Q: The target is a flagellar protein: MARKFMNAQPQVKCEYMTPMEVVMSYQALLEHSNQMLANVRNEDWDALIETEVNYVREVERLSQHEPHVQLDDDQQLQKLQLLHKIMDQDREIRERLIARRAKLEETLLSMQKKQKLEHSYRN

The starting binder is a nanobody, numbered sequentially along its chain: EVQLVESGGGLVQTGDSLRLSCAASGSKEPIPIMAWFRQAPGKQRELVARVSRSGSTYYADFAKVRFTISRDTAKQTVYLQMSSLRPEDTAVYYCAVVTKTNGYWGQGTQVTVSS

This is the structural model for those sequences.
Amino acid sequence: MARKFMNAQPQVKCEYMTPMEVVMSYQALLEHSNQMLANVRNEDWDALIETEVNYVREVERLSQHEPHVQLDDDQQLQKLQLLHKIMDQDREIRERLIARRAKLEETLLSMQKKQKLEHSYRN
Amino acid sequence: EVQLVESGGGLVQTGDSLRLSCAASGSKEPIPIMAWFRQAPGKQRELVARVSRSGSTYYADFAKVRFTISRDTAKQTVYLQMSSLRPEDTAVYYCAVVTKTNGYWGQGTQVTVSS
């Protein structure tokens, strides 16, 4: 399938997702979110960055293709269930990242205050 | 296992308001998501709105201005307040409930909006 077509591209050739692929994409998002949560809980920040790249890539793919896909009734319930789980985990991940950032800033400020005090006494 | 009972549908005129209710019973676990869907004749069922246990809501574009979803967690009941109804809102409205393990549909309630 060509990556880039001008004006005559049929919908089938524009990387359309099937309904099953949409559900699978939400399942993949949940798997990435589980990995991100584990990374954050273990304070493995390098692994978190790698997992986040995959997560964002999948979100972008979904947002581009999902509007053109019609899910059946069971798939709509599956999507709702997956969305709930993803959103709950995203909330905890964000909360832990905010707390980590605040702790690092406090430590850095404390070090800066200590360095300024030491500079004053040297003179 | 989970039973859903919708009510509040009926025949109304363009511009009228309706309030739909859906009571969930028989759930042995918390209900994180309650939602309303609708299905017009010959069309696929589509999301109208959903609400989480914490009160977070999401609305389809057509519903954002004219409809309000809410829930009473103590009663395990979800509501859809529909205002400024139009003929294109004519559909069977389905309650949906999602638990940790399963999803459930109600039987549906007919809403008919005449000119």

A: All structures and binding effects here are model predictions, and experiments might show something different.

Q: Describe the predicted binding consequence of the binder variant with T99A and N102G.

A: Decline. In the starting design, the binder's T99 makes a backbone hydrogen bond with the target's Q81, which its CDR3 neighbor N102 only grazes. The variant cannot be placed reliably on the target. Trimming both side chains may loosen the loop, though their effects cannot be separated. The starting design remains the running best.

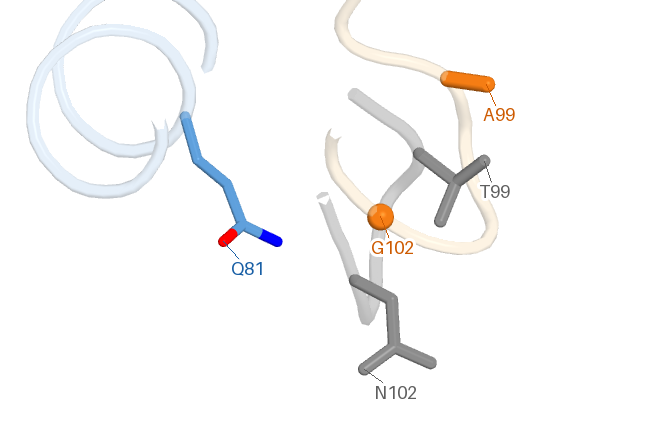
T99A and N102G near the target's Q81, with old side chains in gray, new ones in orange and target residues in blue. Throughout, dashed lines are the polar contacts of just the one model drawn; the text counts only contacts that most of the models share.

Q: True or false: the variant with A35G and T99E is predicted to bind less tightly than the running best.

A: True, it is predicted to bind less tightly. The binder's A35, in CDR1, lightly touches the target's L80, and glycine removes its methyl group. Glutamate puts a longer, charged side chain where T99 bonds with the target's Q81. No dependable bound arrangement emerges, and either substitution could be responsible. Neither is kept.

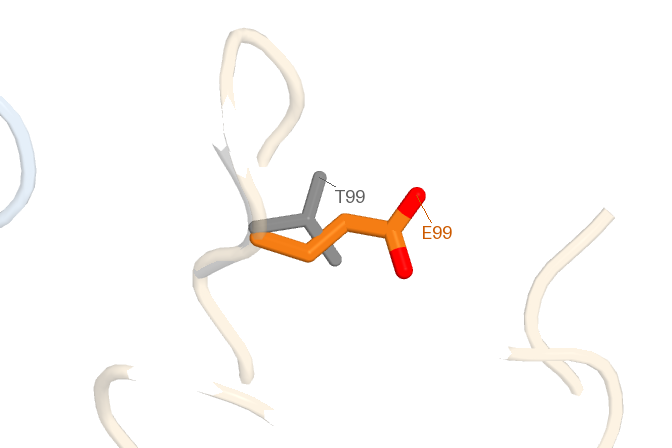
T99E, with the variant laid onto the earlier design's pose and no target residue close enough to draw.

Q: Briefly: S56D and binding?

A: Improves it, in the prediction. The binder's S56, in CDR2, has no stable contact with the target, whereas D56 forms a salt bridge with the target's R91. Giving that positively charged arginine a negative partner probably accounts for the gain. This variant becomes the running best.

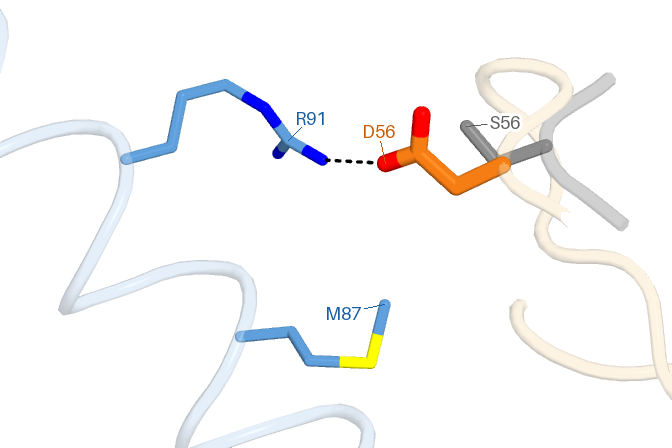
S56D with the target's M87 and R91.

Q: Is predicted binding worse or better with T99S?

A: Much worse. Serine keeps threonine's hydroxyl and lacks only a methyl group, yet the binding mode becomes uncertain. The backbone hydrogen bond with the target's Q81 does not by itself explain this. Since the variants with alanine and glutamate here also lose ground, threonine's branched shape may help to organize CDR3. T99 stays.

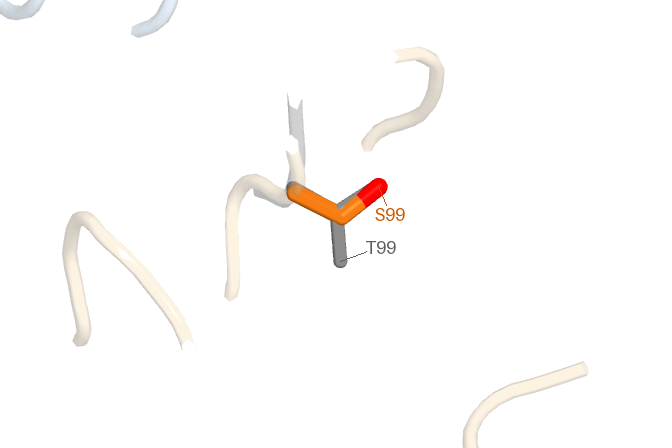
T99S, with no target residue near enough to be shown.

Q: Is the interaction with the target likely to be reinforced by Y104E?

A: No, it is likely to be severely undermined. The binder's Y104, in CDR3, only brushes the target's L77, and the variant has no trustworthy placement. A charge may be unwelcome beside that leucine, or the aromatic ring may support the binder's own loop. The tyrosine is retained.

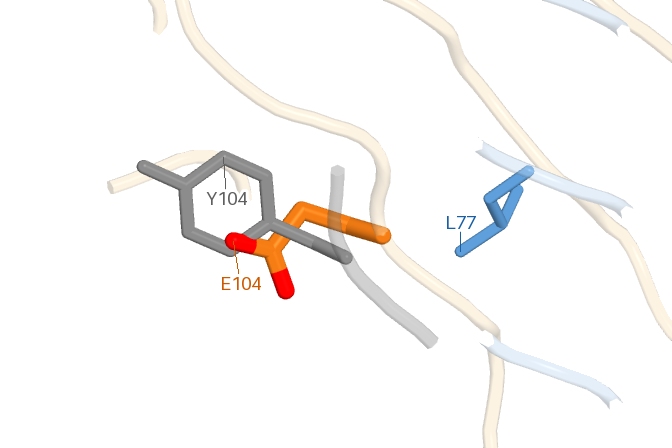
Y104E with the target's L77.

Q: Does the V98F variant represent an improvement in binding?

A: No, a large predicted regression. The binder's V98, in CDR3, rests against the target's L77 and L80. Phenylalanine is also hydrophobic but considerably bigger, and no convincing complex forms with it. The space by these leucines probably suits a compact side chain, and V98 stays.

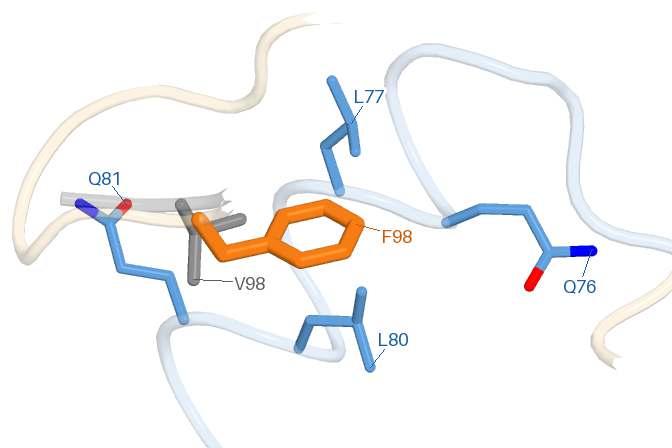
V98F laid onto the earlier design's pose, with the target's Q76, L77, L80 and Q81.

Q: In a word or two, what is the predicted binding consequence of A35Y with D56I?

A: Steep decline. Tyrosine puts a large ring where the binder's A35 just reaches the target's L80, while isoleucine removes the charge that pairs with the target's R91. The variant's position on the target is unresolved. Crowding, the missing salt bridge or both could be the cause, and both substitutions are dropped.

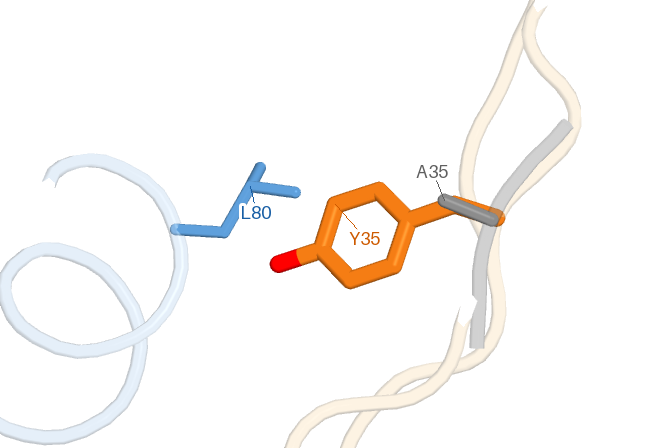
A35Y with the target's L80.

Q: True or false: the variant with V98L and G103M is expected to bind less tightly than the running best.

A: True, far less tightly in the prediction. Both substitutions add bulk to CDR3 near the target's L77, which the binder's V98 leans on and G103 skims. The variant finds no clear fit. Overfilling is plausible, as with V98F, but neither substitution can be blamed individually. The running best is unchanged.

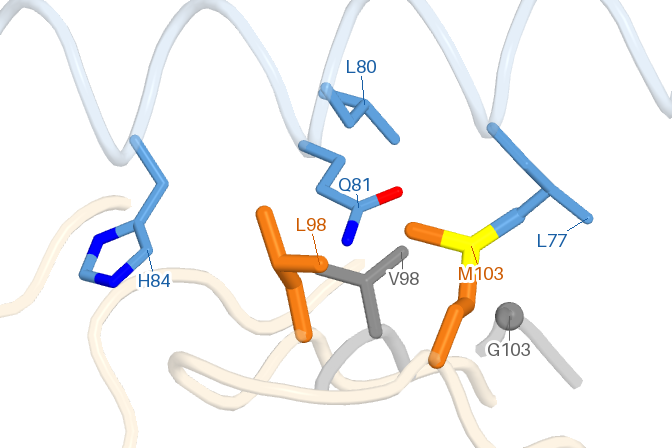
V98L and G103M with the target's L77, L80, Q81 and H84.

Q: Briefly: G103L and binding?

A: Impairs it greatly, according to the model. The binder's G103 makes only marginal contact with the target's L77, so leucine might seem to offer a hydrophobic partner, but the bound arrangement becomes unreliable. Its branched, nonpolar side chain may fit poorly near the target's charged D73 and D74. It is not kept.

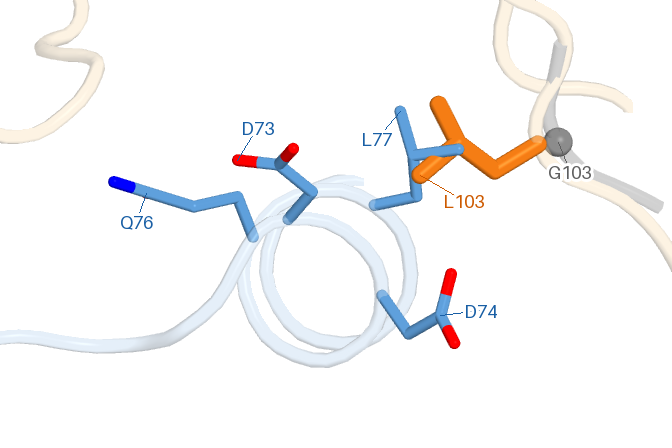
G103L laid onto the earlier design's pose, with the target's D73, D74, Q76 and L77.

Q: Is modelled binding worse or better with S54Y?

A: Better. The binder's S54, in CDR2, hydrogen-bonds to the target's R91. Tyrosine instead lies against R91 and hydrogen-bonds to the target's D88, and the binder's R53 gains a salt bridge with D88 too. A ring tipped with a hydroxyl seems well suited to covering the arginine while reaching the acid. S54Y joins S56D in the running best.

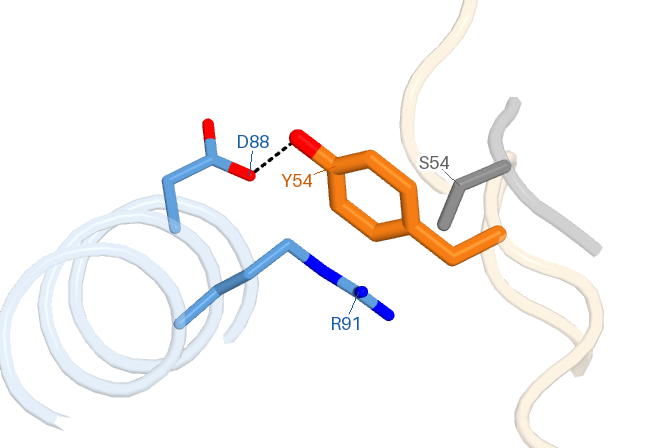
S54Y with the target's D88 and R91.

Q: Is the interaction likely to be reinforced by R53D?

A: No, it is likely to be badly weakened. The substitution reverses the charge of the CDR2 residue that forms a salt bridge with the target's D88, and the variant has no well-defined bound position. Attraction presumably turns into repulsion between two acids. R53 is retained.

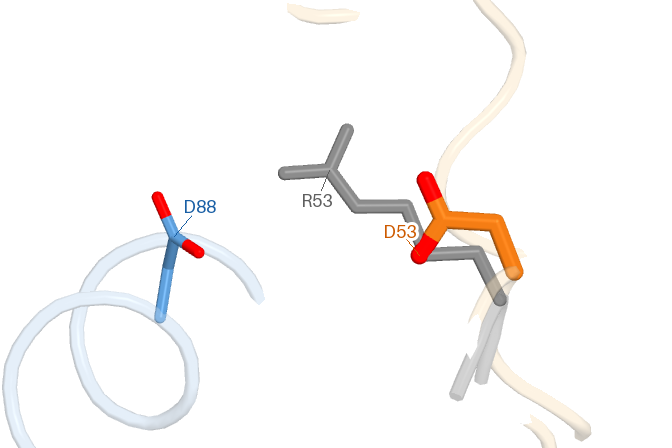
R53D with the target's D88.

Q: Does the G103I variant represent an improvement in predicted binding?

A: No, a major regression. The binder's G103 now lightly touches the target's L77 and Q81, and with isoleucine the complex cannot be modelled with confidence. This echoes G103L and suggests that branched hydrophobic bulk is a poor match for this spot. The running best stands.

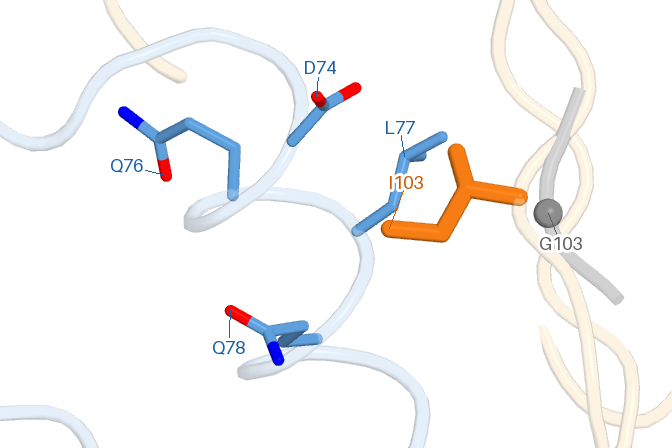
G103I laid onto the earlier design's pose, with the target's D74, Q76, L77 and Q78.

Q: Sum up the predicted binding consequence of S52A or two.

A: Sharp decline. The binder's residue 52, in CDR2, grazes the target's M87 as either serine or alanine. The visible change is nearby, where the binder's Y54 loses its hydrogen bond to the target's D88. The serine hydroxyl may help shape the loop, although the contacts hardly explain so large a drop. S52 stays.

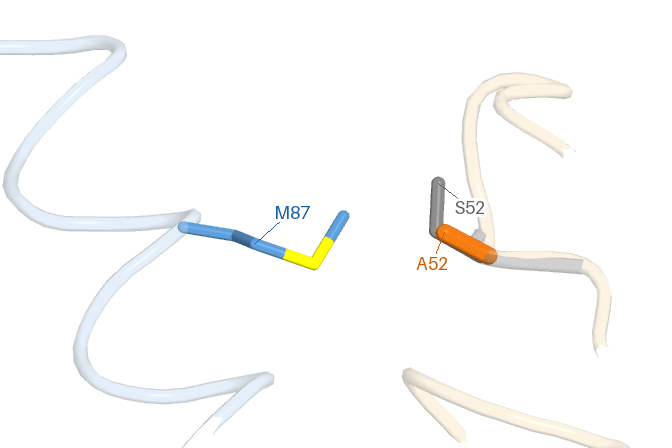
S52A with the target's M87.

Q: True or false: the variant with K100N and G103R is predicted to bind less tightly than the running best.

A: False; it is predicted to bind more tightly. In CDR3, the binder's K100 only skims the target's Q81, H84 and K85, whereas N100 makes backbone hydrogen bonds with Q81 and K85 and a hydrogen bond with H84. Where glycine offers only faint contact, R103 forms a salt bridge with the target's D74, lies along L77, Q78 and Q81, and hydrogen-bonds to Q81.

Elsewhere, the binder's F37 and A96 settle against the target's L77, and its R45 makes a backbone hydrogen bond with the target's Q76, though its Y54 loses the bond to D88.

Q: Why might arginine fit where leucine and isoleucine do not?

A: Its flexible, unbranched stem can probably follow the target's helix and deliver a positive charge to D74, so size alone is unlikely to be the obstacle. Removing the binder's lysine may also ease repulsion from the target's K85. The credit cannot be divided, and both substitutions enter the running best.

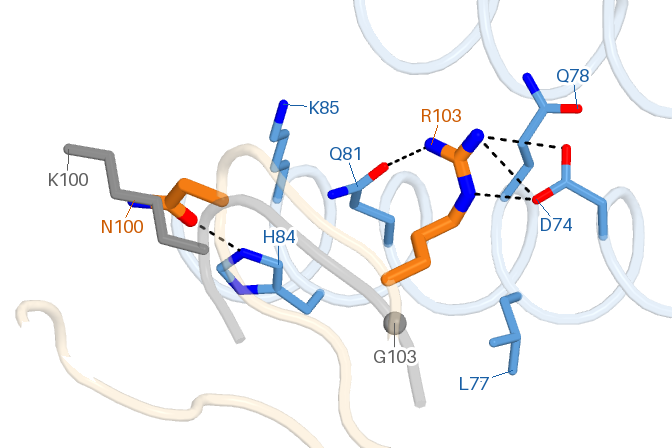
G103R and K100N with the target's D74, L77, Q78, Q81, H84 and K85.

Q: Briefly: A96W plus N100D, and binding?

A: A severe predicted impairment. Tryptophan is far larger than the binder's A96, which sits against the target's L77 at the base of CDR3. Aspartate replaces the neutral amide of N100, which bonds with the target's Q81, H84 and K85. With no reliable complex to inspect, crowding and disturbed hydrogen bonding both remain possible. Neither substitution is kept.

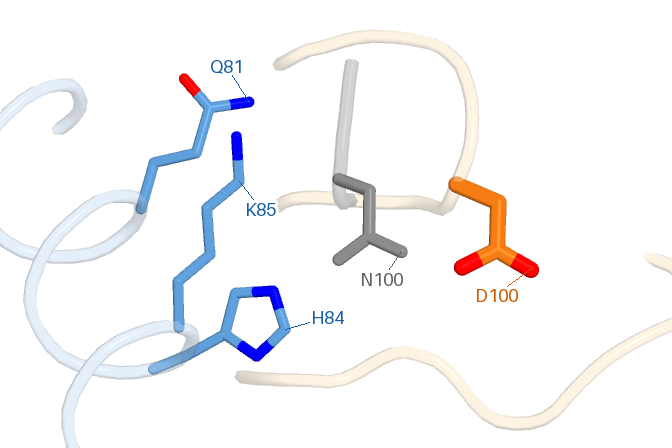
N100D laid onto the earlier design's pose, with the target's Q81, H84 and K85.

Q: Is binding expected to be worse or better with I33W?

A: Worse. The binder's I33, in CDR1, rests on the target's H84, and tryptophan keeps that contact while also reaching the target's M87. The contacts therefore do not explain the loss, though the large ring may be awkward to accommodate. I33 stays.

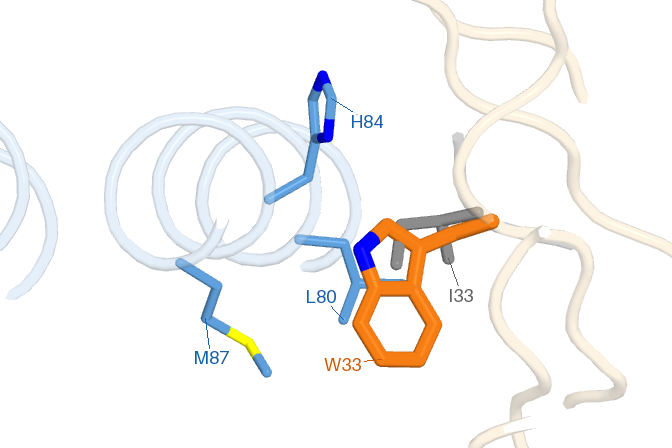
I33W with the target's L80, H84 and M87.

Q: Is the interaction likely to be reinforced by K28T with P32G?

A: Yes, likely reinforced. Both are in CDR1, where residue 28 has no lasting target contact before or after. The binder's P32 presses on the target's H84, which G32 only brushes. However, the binder's I33 now meets the target's L83, and its Y54 both rests on the target's D88 and regains the hydrogen bond to it.

In exchange, the binder's F37 and A96 no longer pack against the target's L77, and its D56 loses the salt bridge with R91. Replacing rigid proline with glycine may let the loops settle differently, but a contribution from K28T cannot be excluded. Both are carried forward.

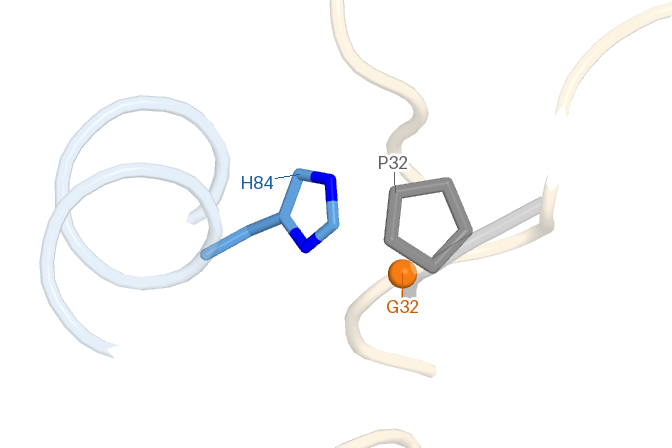
P32G with the target's H84.

Q: Which design is the best overall?

A: The one carrying K28T, P32G, S54Y, S56D, K100N and G103R. It is predicted to bind far better than the starting design, and its interface is modelled with confidence.

Its sequence is: EVQLVESGGGLVQTGDSLRLSCAASGSTEPIGIMAWFRQAPGKQRELVARVSRYGDTYYADFAKVRFTISRDTAKQTVYLQMSSLRPEDTAVYYCAVVTNTNRYWGQGTQVTVSS

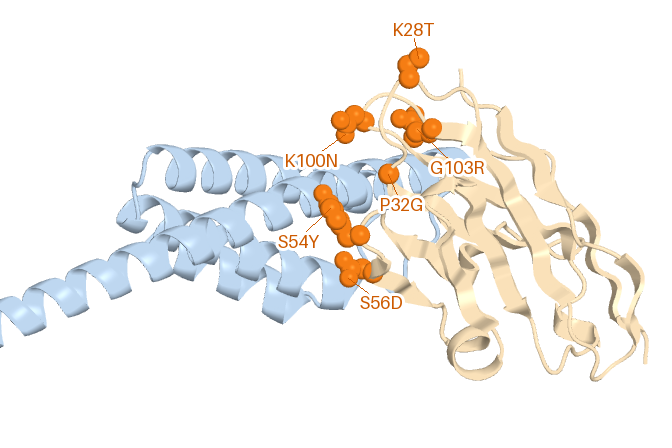
The whole final complex, with the target in pale blue, the binder in pale orange and side chains that differ from the start as orange spheres.

Q: What does this target want from a binder?

A: The predictions favor compact hydrophobic groups in the middle of a helical site, with complementary charges at its ends. In the middle, the binder's I33 and V98, with framework F37 and W105, cover the target's L77, L80, L83 and H84. The binder's T99, N100 and N102 add backbone hydrogen bonds with the target's Q81, with threonine favored at 99 and a neutral amide fitting at 100.

At one end, the binder's R45 and R103 pair with the target's D73 and D74, while its Q44 meets the target's Q70. At the other, the binder's positive R53 and aromatic Y54 engage the target's D88, and Y54 covers R91, apparently supported by S52. Aspartate at binder position 56 helps when introduced, although its salt bridge does not persist, and glycine at 32 is favored together with threonine at 28.

The predictions argue against larger side chains at binder positions 33 and 98, acids at 53 and 104, branched hydrophobic residues at 103, and even small trims to S52 or T99. Large aromatics at 35 and 96 also look unfavorable, though each appears only alongside another substitution.